# Substitutions in a nanobody against oligoribonuclease

The target was oligoribonuclease from Saccharomycetales.

Target sequence: MEPPLVWIDCEMTGLDQKNDVIIEICCLITNGSLKVLDKTGYESVVHCSKSKLDAMSPWCVKHHGASGLTKRCLESPKTMKQVETELLEYLKRHVRPKKGIVAGNCIHQDKIFLAKDMPRVHAYLHFRIIDVSSIKEVMKRHNPKMVKRMPYKQNKHTARSDIEESIGELKWYYKNYLRR

Starting nanobody, numbered sequentially along the chain: QVQLVESGGGLVQAGGSLRLSCAASGRTVRDLSIGWFRQAQGKEREFVATIVWGGGETYYTNSVKGRFTISRDDATNTVYLQMNSLKPEDTAIYYCAAAEEVKPSWLDYPRVYEYWGQGTQVTVSS

Here is the predicted structure of the unmutated complex.
Amino acid sequence: MEPPLVWIDCEMTGLDQKNDVIIEICCLITNGSLKVLDKTGYESVVHCSKSKLDAMSPWCVKHHGASGLTKRCLESPKTMKQVETELLEYLKRHVRPKKGIVAGNCIHQDKIFLAKDMPRVHAYLHFRIIDVSSIKEVMKRHNPKMVKRMPYKQNKHTARSDIEESIGELKWYYKNYLRR
Amino acid sequence: QVQLVESGGGLVQAGGSLRLSCAASGRTVRDLSIGWFRQAQGKEREFVATIVWGGGETYYTNSVKGRFTISRDDATNTVYLQMNSLKPEDTAIYYCAAAEEVKPSWLDYPRVYEYWGQGTQVTVSS
């Protein structure tokens, strides 16, 4: 039986691995046929100080402000360690140690931040990834005409919706590109 | 394949204006996020402004907000950067760059842009 896929999307204060931190995380789990195994998933925000949130790039300040993420981070009572513990317990209920393969778009970036900010979660997961964006890069080179047939994404600006769109993208590849 | 060609740079006195153009080919500019970056002598390339694919939401770095305006013309497949009230510190090579379906929170990082123009020099004299 194939290992489950652990779909993760993180929102960060920025992309500086040294100085930026995770502020929101969402996790959904699918089987290999991309059926969501628990529709609730796990989702939380991490407390972040006003000074750190104000120091983000102008794009991040505007974007996280408009989505409401900034307010939720200021108001969250949860530390990084508490969110890590909750996500780890969620994973333990659904996947065996080292068997959940992390999936998403550009997921290597999320995994770098997991390794730094949530090392127990990172250590619990399988070392391999499924990066949906890598399949698109292959398709752009192997069958570029098919790129034009891809549906547009809605770009709803939430971690959960980003995961749902990534699952949908891989389903599209299963149906249209990877089928023989 | 996307190609980007910048134009409109030059020499201007402080307080003056320039309009930069970024003509795109190979893809419709509406389907891309298009950003302007600049690099002054001896400094790292820095984000200036971006217009997001689809709906065209715009973002600016703080030092240019209120002075610069990014816009998109679908009919000519061109993105513009209108630069007003120019200051000597705006002197730099200005680059147009394009990204495909990148998470919006990443659009001020140069490394996420797949396509780049050759750059156009803007020099603001005192």

None of these binders was made or assayed; all structures and binding effects are predictions.

## S105Y and D108Y

Once S105Y and D108Y were introduced in CDR3, the predicted interaction strengthened. Ser105 had rested against target Trp59. The larger Tyr105 also reached target Cys60, His63 and His64 and hydrogen-bonded to Glu11 and the Met12 backbone. Tyr108 merely leaned on target Ser57, where Asp108 had made a hydrogen bond. Tyr105 seemed the likelier contributor, although neither substitution was isolated. This design became the parent sequence.

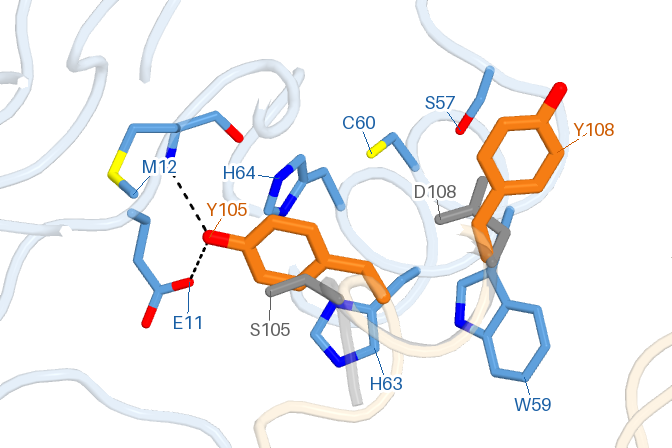
S105Y and D108Y, with old side chains in gray, new ones in orange, and target residues including Glu11, Ser57, Trp59 and His63 in blue. In every panel, a dashed line is a polar contact in that particular model; a bond that most other predictions lack is treated as absent in the text.

## Y59K and Y109R

Given Y59K in CDR2 and Y109R in CDR3, expected binding was greatly diminished. Tyr59 had lain against target Trp59 and Lys62, while Tyr109 had contacted target Gly14 and Leu15 and hydrogen-bonded to the Leu15 backbone. Flexible, charged side chains may have replaced those rings poorly, but the binder could not be placed reliably. The parent sequence stayed.

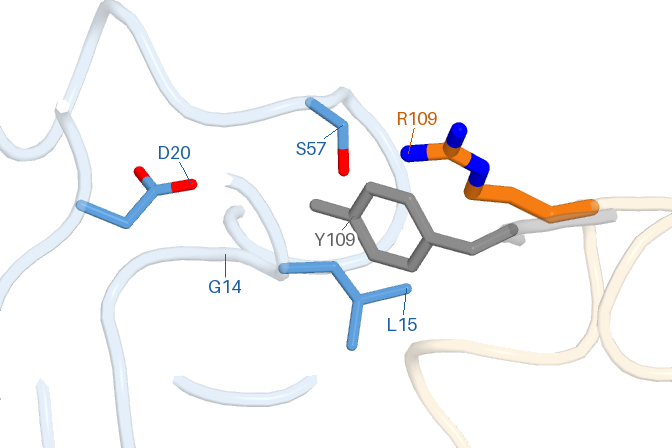
Y109R with target Gly14, Leu15, Asp20 and Ser57.

## R27D and E101K

The R27D, E101K variant showed improved predicted binding. In CDR1, Arg27 had lacked a stable contact, whereas Asp27 grazed target Pro144 and Lys148. In CDR3, Glu101 had rested on target Lys153; Lys101 hydrogen-bonded to target Asn155 and the Gln154 backbone. Both charge reversals plausibly suited their surroundings, with target Lys148 near one and Glu165 near the other. Both were carried forward.

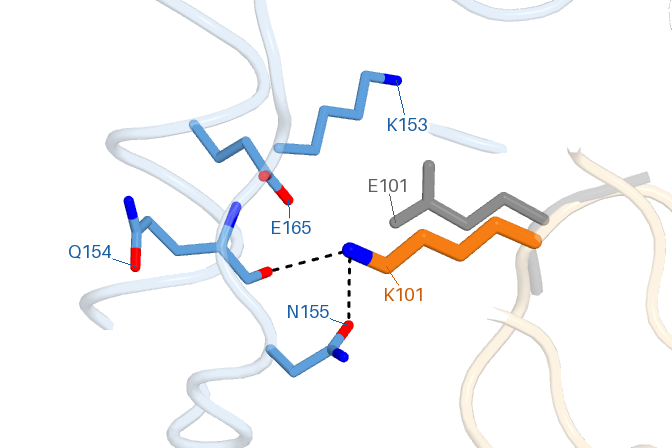
E101K with target Lys153, Gln154, Asn155 and Glu165.

## R111T and Y115N

R111T with Y115N, both in CDR3, was predicted to impair binding severely. Arg111 had lain along target Leu15, hydrogen-bonding to its backbone and to Gln109, and Tyr115 had hydrogen-bonded to target Lys140. The shorter replacements may have lacked the reach, though the model found no dependable arrangement to inspect. Neither was kept.

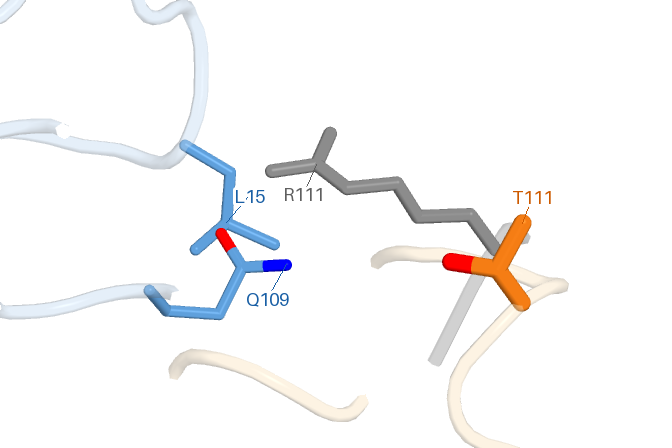
R111T with target Leu15 and Gln109.

## E100D and Y109W

With E100D and Y109W in CDR3, the modelled interaction weakened. Like Glu100, Asp100 formed salt bridges with target Lys136 and Lys140 while sitting near the like-charged Glu137. Trp109 still touched target Leu15 but lost the backbone hydrogen bond and the Gly14 contact. This suggested that tyrosine offered more than a ring, although the pair was not separated. The parent sequence was retained.

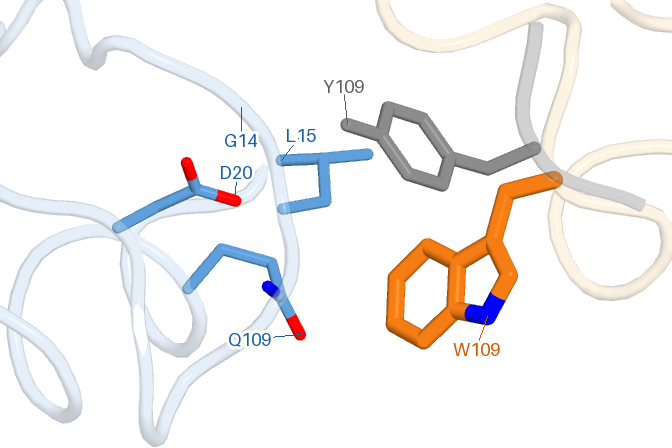
Y109W with target Gly14, Leu15, Asp20 and Gln109.

## P104L

Given P104L in CDR3, the model expected essentially unaltered binding. Pro104 had nestled against target His63 and His157, and Leu104 kept these contacts while adding target Trp59. Another nonpolar side chain apparently served about as well among these rings. Pro104 stayed.

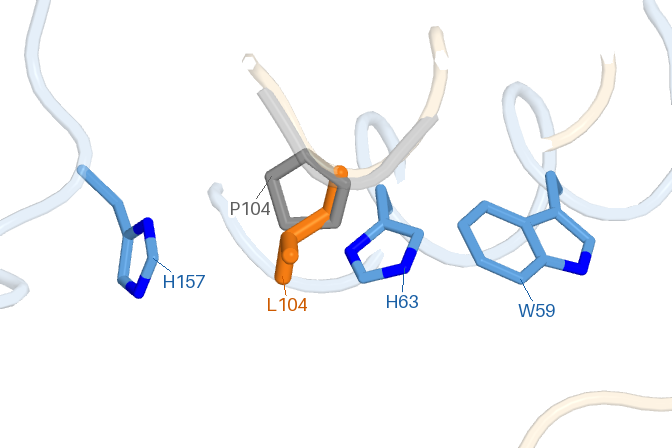
P104L with target Trp59, His63 and His157.

## W106L and Y109W

The W106L, Y109W variant showed sharply reduced predicted binding. Trp106 in CDR3 had spanned target Leu15, Cys106 and Gln109, but Leu106 reached only Leu15. Trp109 again lacked the backbone hydrogen bond. The binder shifted, drawing its Thr50, Val52 and Leu107 off target Trp59. The drop exceeded that of the earlier Y109W design, hinting that the broad Trp106 ring helped seat the loop. Both were discarded.

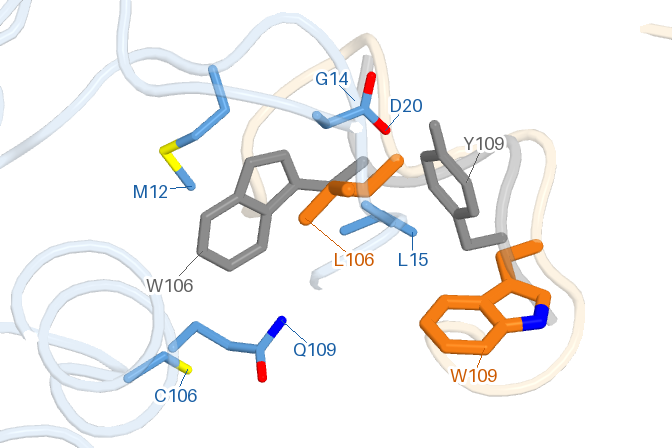
W106L and Y109W with target residues including Leu15, Cys106 and Gln109.

## Y108E

Y108E was predicted to improve binding. Tyr108 had only rested on target Ser57, whereas Glu108 hydrogen-bonded to it and lay against target Trp59. Binder Tyr105 also gained contact with target Gly14. Glutamate seemingly supplied both an acceptor for the serine hydroxyl and a carbon stretch to meet the ring. This design became the parent sequence.

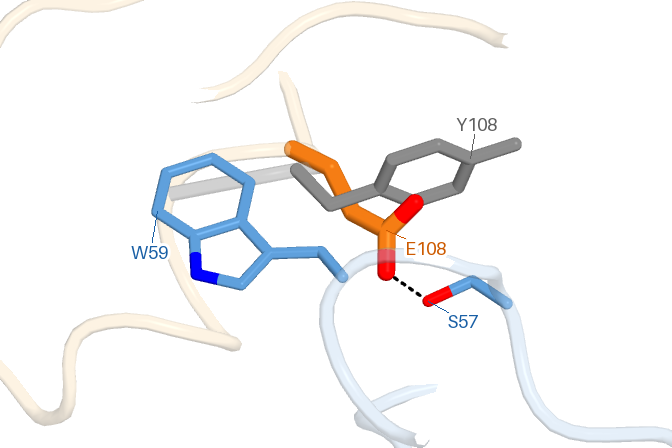
Y108E with target Ser57 and Trp59.

## P104G and Y105L

Once P104G and Y105L were introduced, the predicted interaction weakened greatly. Gly104 lost proline's contacts with target His63 and His157 and only brushed Trp59. Leu105 touched target Gly14, Leu15 and Trp59 but could not reproduce tyrosine's hydrogen bonds. Binder Lys103 also traded its salt bridge with target Glu11 for one with target Asp110. Lost polar contacts and a looser loop may both have contributed. The parent sequence stayed.

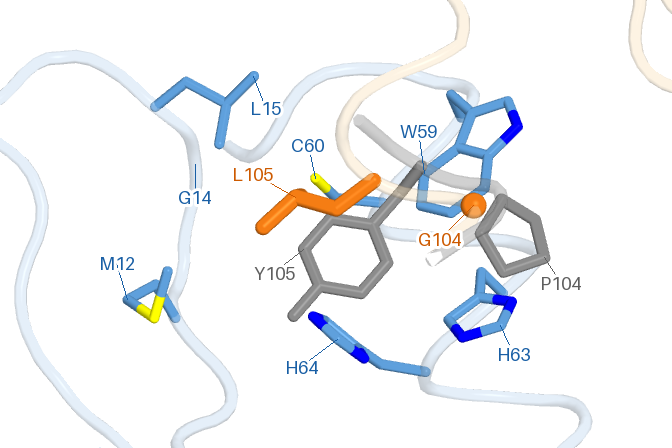
P104G and Y105L with target residues including Met12, Trp59, His63 and His64.

## D27R and E57D

Given D27R and E57D, expected binding was about the same. Asp27 had formed a salt bridge with target Lys148 in the current parent sequence; Arg27 instead touched target Val147 and approached the like-charged Lys136 and Lys140. Neither acid at CDR2 position 57 made a lasting contact. The charge at position 27 therefore seemed to matter little. Neither substitution was adopted.

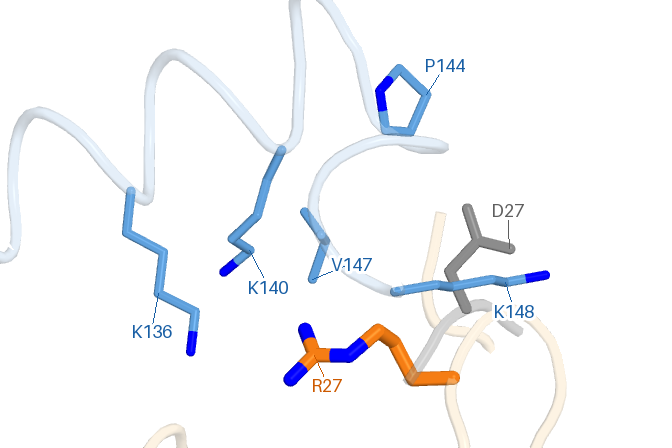
D27R with target Lys136, Lys140, Pro144, Val147 and Lys148.

## G55E

The G55E variant showed practically unchanged predicted binding. Neither glycine nor glutamate at this CDR2 position engaged the target consistently, so the added charge presumably had nothing to act on. Gly55 was retained.

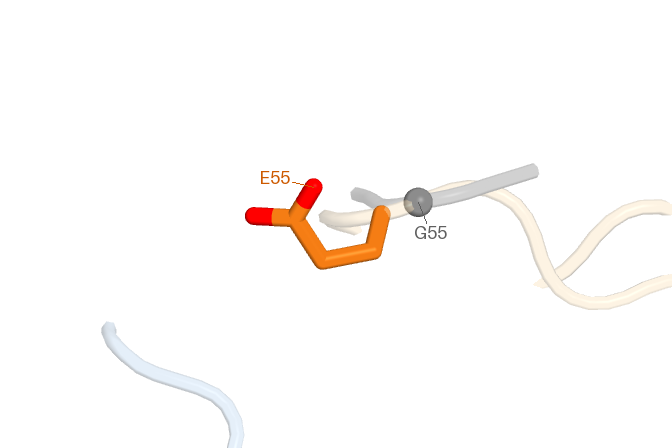
G55E, with no target residue close enough to be drawn.

## R111T and Y115T

R111T with Y115T was predicted to impair binding. Neither threonine held a contact, so the links from Arg111 to target Leu15 and Gln109, and from Tyr115 to target Lys140, disappeared. Binder Tyr109 also lost its hydrogen bond to the target Leu15 backbone. As in the earlier R111T design, short polar side chains seemed unable to span the gap. The parent sequence stood.

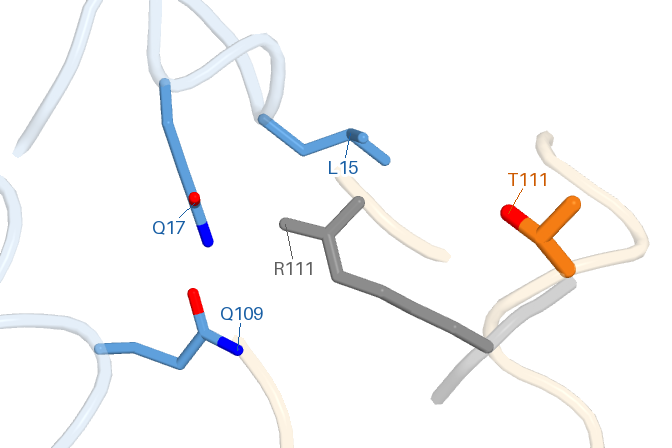
R111T with target Leu15, Gln17 and Gln109.

## E108D

Once E108D was introduced, the computed interaction weakened. Asp108 still touched target Trp59 but lost the hydrogen bond to Ser57. With charge unchanged, the shorter side chain was the likely cause. Aspartate had made that bond in the starting nanobody, however, so the useful length may have depended on the surrounding loop. Glu108 stayed.

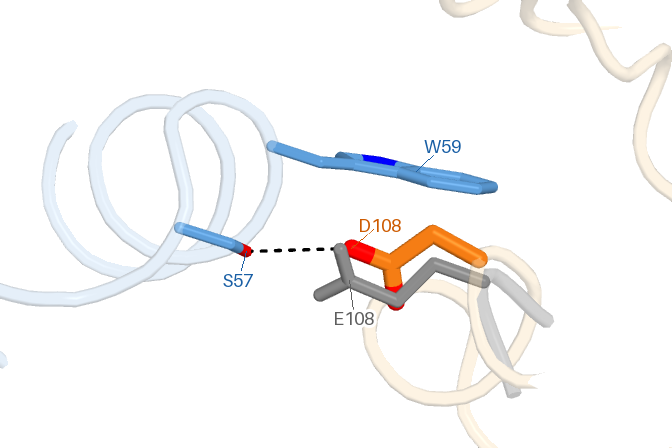
E108D with target Ser57 and Trp59.

## K101Q

Given K101Q, the model expected little change in binding. In the current parent sequence, Lys101 lay against target Lys153 and formed a salt bridge with Glu165. Gln101 kept only the Lys153 contact. The bridge thus appeared dispensable, and the earlier gain may have owed more to removing Glu101 than to adding a positive charge. Lys101 was kept.

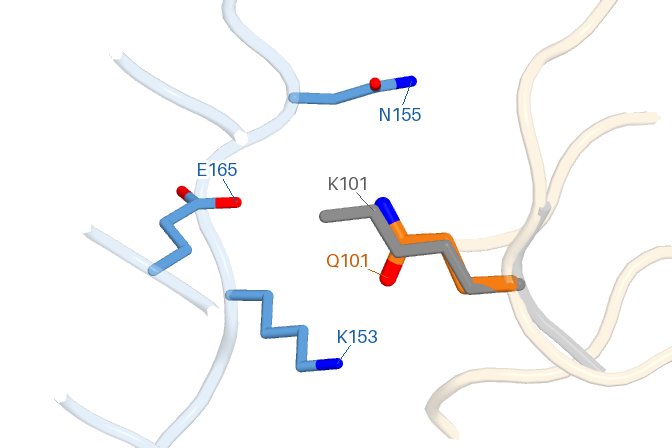
K101Q with target Lys153, Asn155 and Glu165.

## P104S and Y105D

The P104S, Y105D variant showed greatly reduced predicted binding. The model could not settle on a placement, so the new contacts were unknown. Small polar residues replaced the proline and tyrosine that had lain against the target's histidines, and Asp105 may also have been repelled by target Glu11. Neither was carried forward.

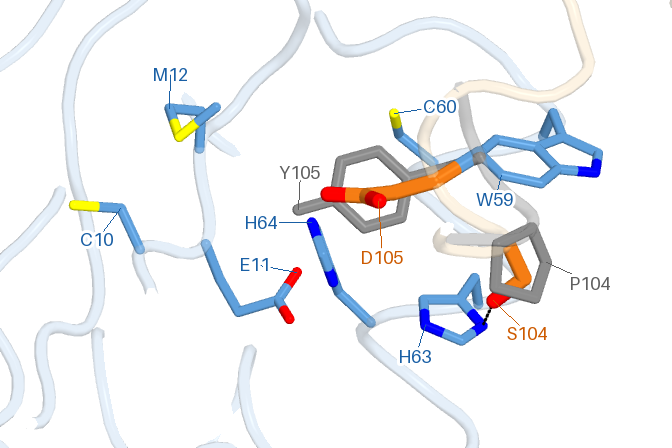
P104S and Y105D with target residues including Glu11, Trp59, His63 and His64.

## P104V and R111G

P104V with R111G was expected to impair binding. Val104 preserved proline's contacts with target His63 and His157 but not Trp59, while Gly111 lost all of arginine's contacts with target Leu15 and Gln109. Binder Glu100 also lost its salt bridge with target Lys136. Since leucine had been tolerated at 104, removing Arg111 seemed the likelier cause, though this was not isolated. The parent sequence stayed.

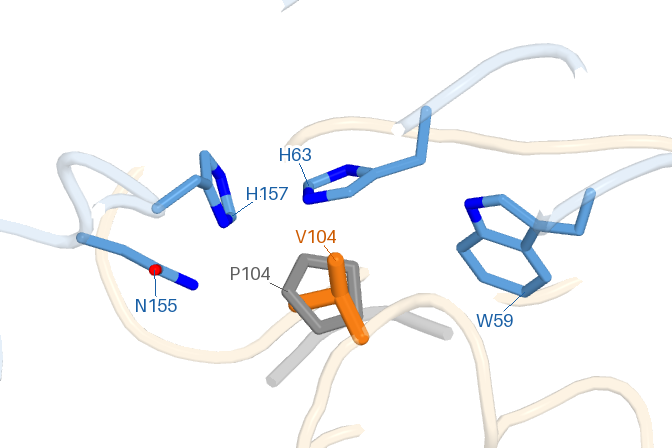
P104V with target Trp59, His63, Asn155 and His157.

## D31L and L107M

With D31L in CDR1 and L107M in CDR3, the predicted interaction weakened sharply. Asp31 had only skimmed target Tyr152, and Leu31 made no stable contact. Met107 rested on target Trp59 as Leu107 had, while binder Glu108 lost its hydrogen bond to target Ser57. These modest changes did not explain so large a drop. Both substitutions were discarded.

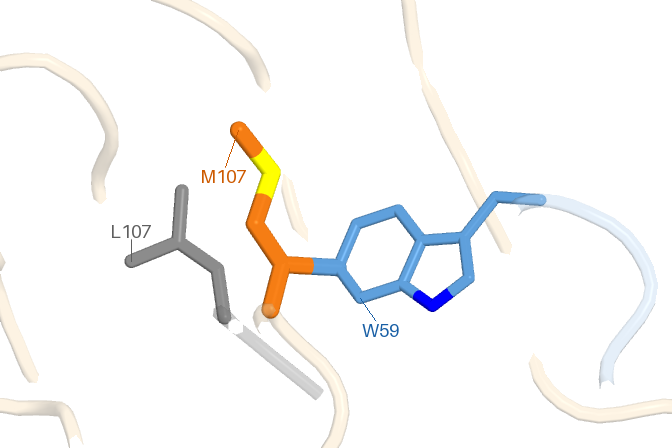
L107M with target Trp59.

## K101P and Y105S

Given K101P and Y105S, expected binding was diminished. Pro101 lost lysine's contacts with target Lys153 and Glu165. Ser105 only grazed target Glu11, Trp59, Cys60 and His63, without tyrosine's hydrogen bonds, and binder Lys103 lost its salt bridge with target Asp162. Serine probably left the site underfilled, though proline may also have distorted the loop. The parent sequence was retained.

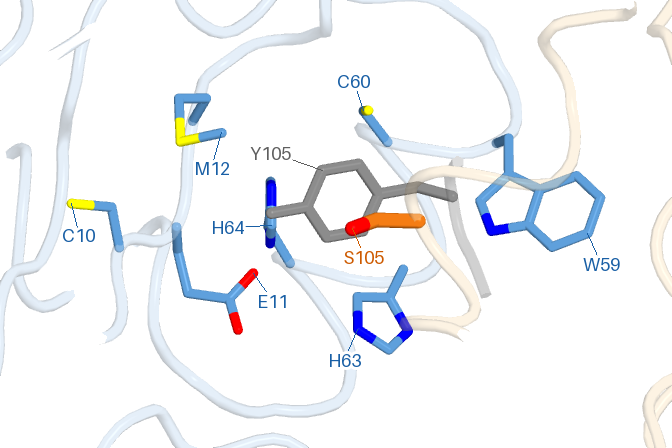
Y105S with target residues including Glu11, Trp59, Cys60 and His63.

## The resulting nanobody

The best design came from the Y108E step and differed from the start by R27D, E101K, S105Y and D108E. Its predicted binding was far better than the starting nanobody's, with moderate confidence in the modelled interface.

Final sequence: QVQLVESGGGLVQAGGSLRLSCAASGDTVRDLSIGWFRQAQGKEREFVATIVWGGGETYYTNSVKGRFTISRDDATNTVYLQMNSLKPEDTAIYYCAAAEKVKPYWLEYPRVYEYWGQGTQVTVSS

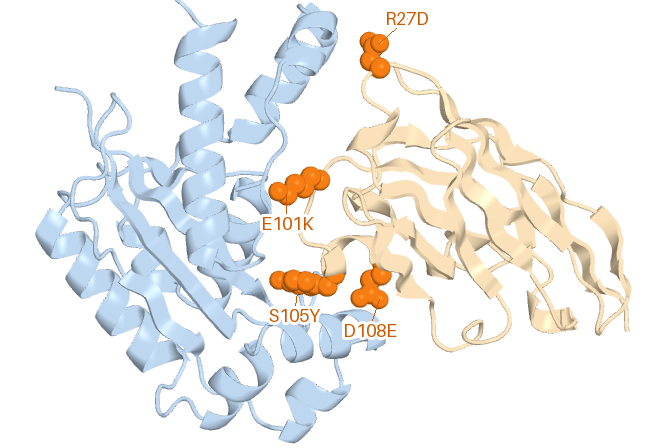
The whole final complex, with the target in pale blue, the binder in pale orange and side chains that differ from the start as orange spheres.

## What the predictions favored

CDR3 carried most of the modelled interface. The predictions favored tyrosine at 105, filling the site by target His63 and His64 while bonding to Glu11 and Met12, and glutamate at 108, reaching target Ser57. Around target Leu15, they favored a broad ring at 106 (tryptophan) and long hydrogen-bonding side chains at 109 (tyrosine) and 111 (arginine). Position 104 accepted nonpolar proline or leucine, and binder Phe47, Tyr59 and Leu107 helped surround target Trp59.

Binder Lys103 met target Asp9, Glu11 and Asp162, while binder Glu100, Glu114 and Tyr115 engaged the basic patch around target Lys140. None of these was changed alone, so their individual importance remained uncertain. Positions 27, 55 and 57 appeared tolerant, and 101 accepted lysine or glutamine.

The predictions argued against shortening Glu108, shrinking 105, 106, 111 or 115, replacing Tyr109, and pairing Y59K with Y109R or D31L with L107M. Apart from E108D, these cautions rested on paired substitutions.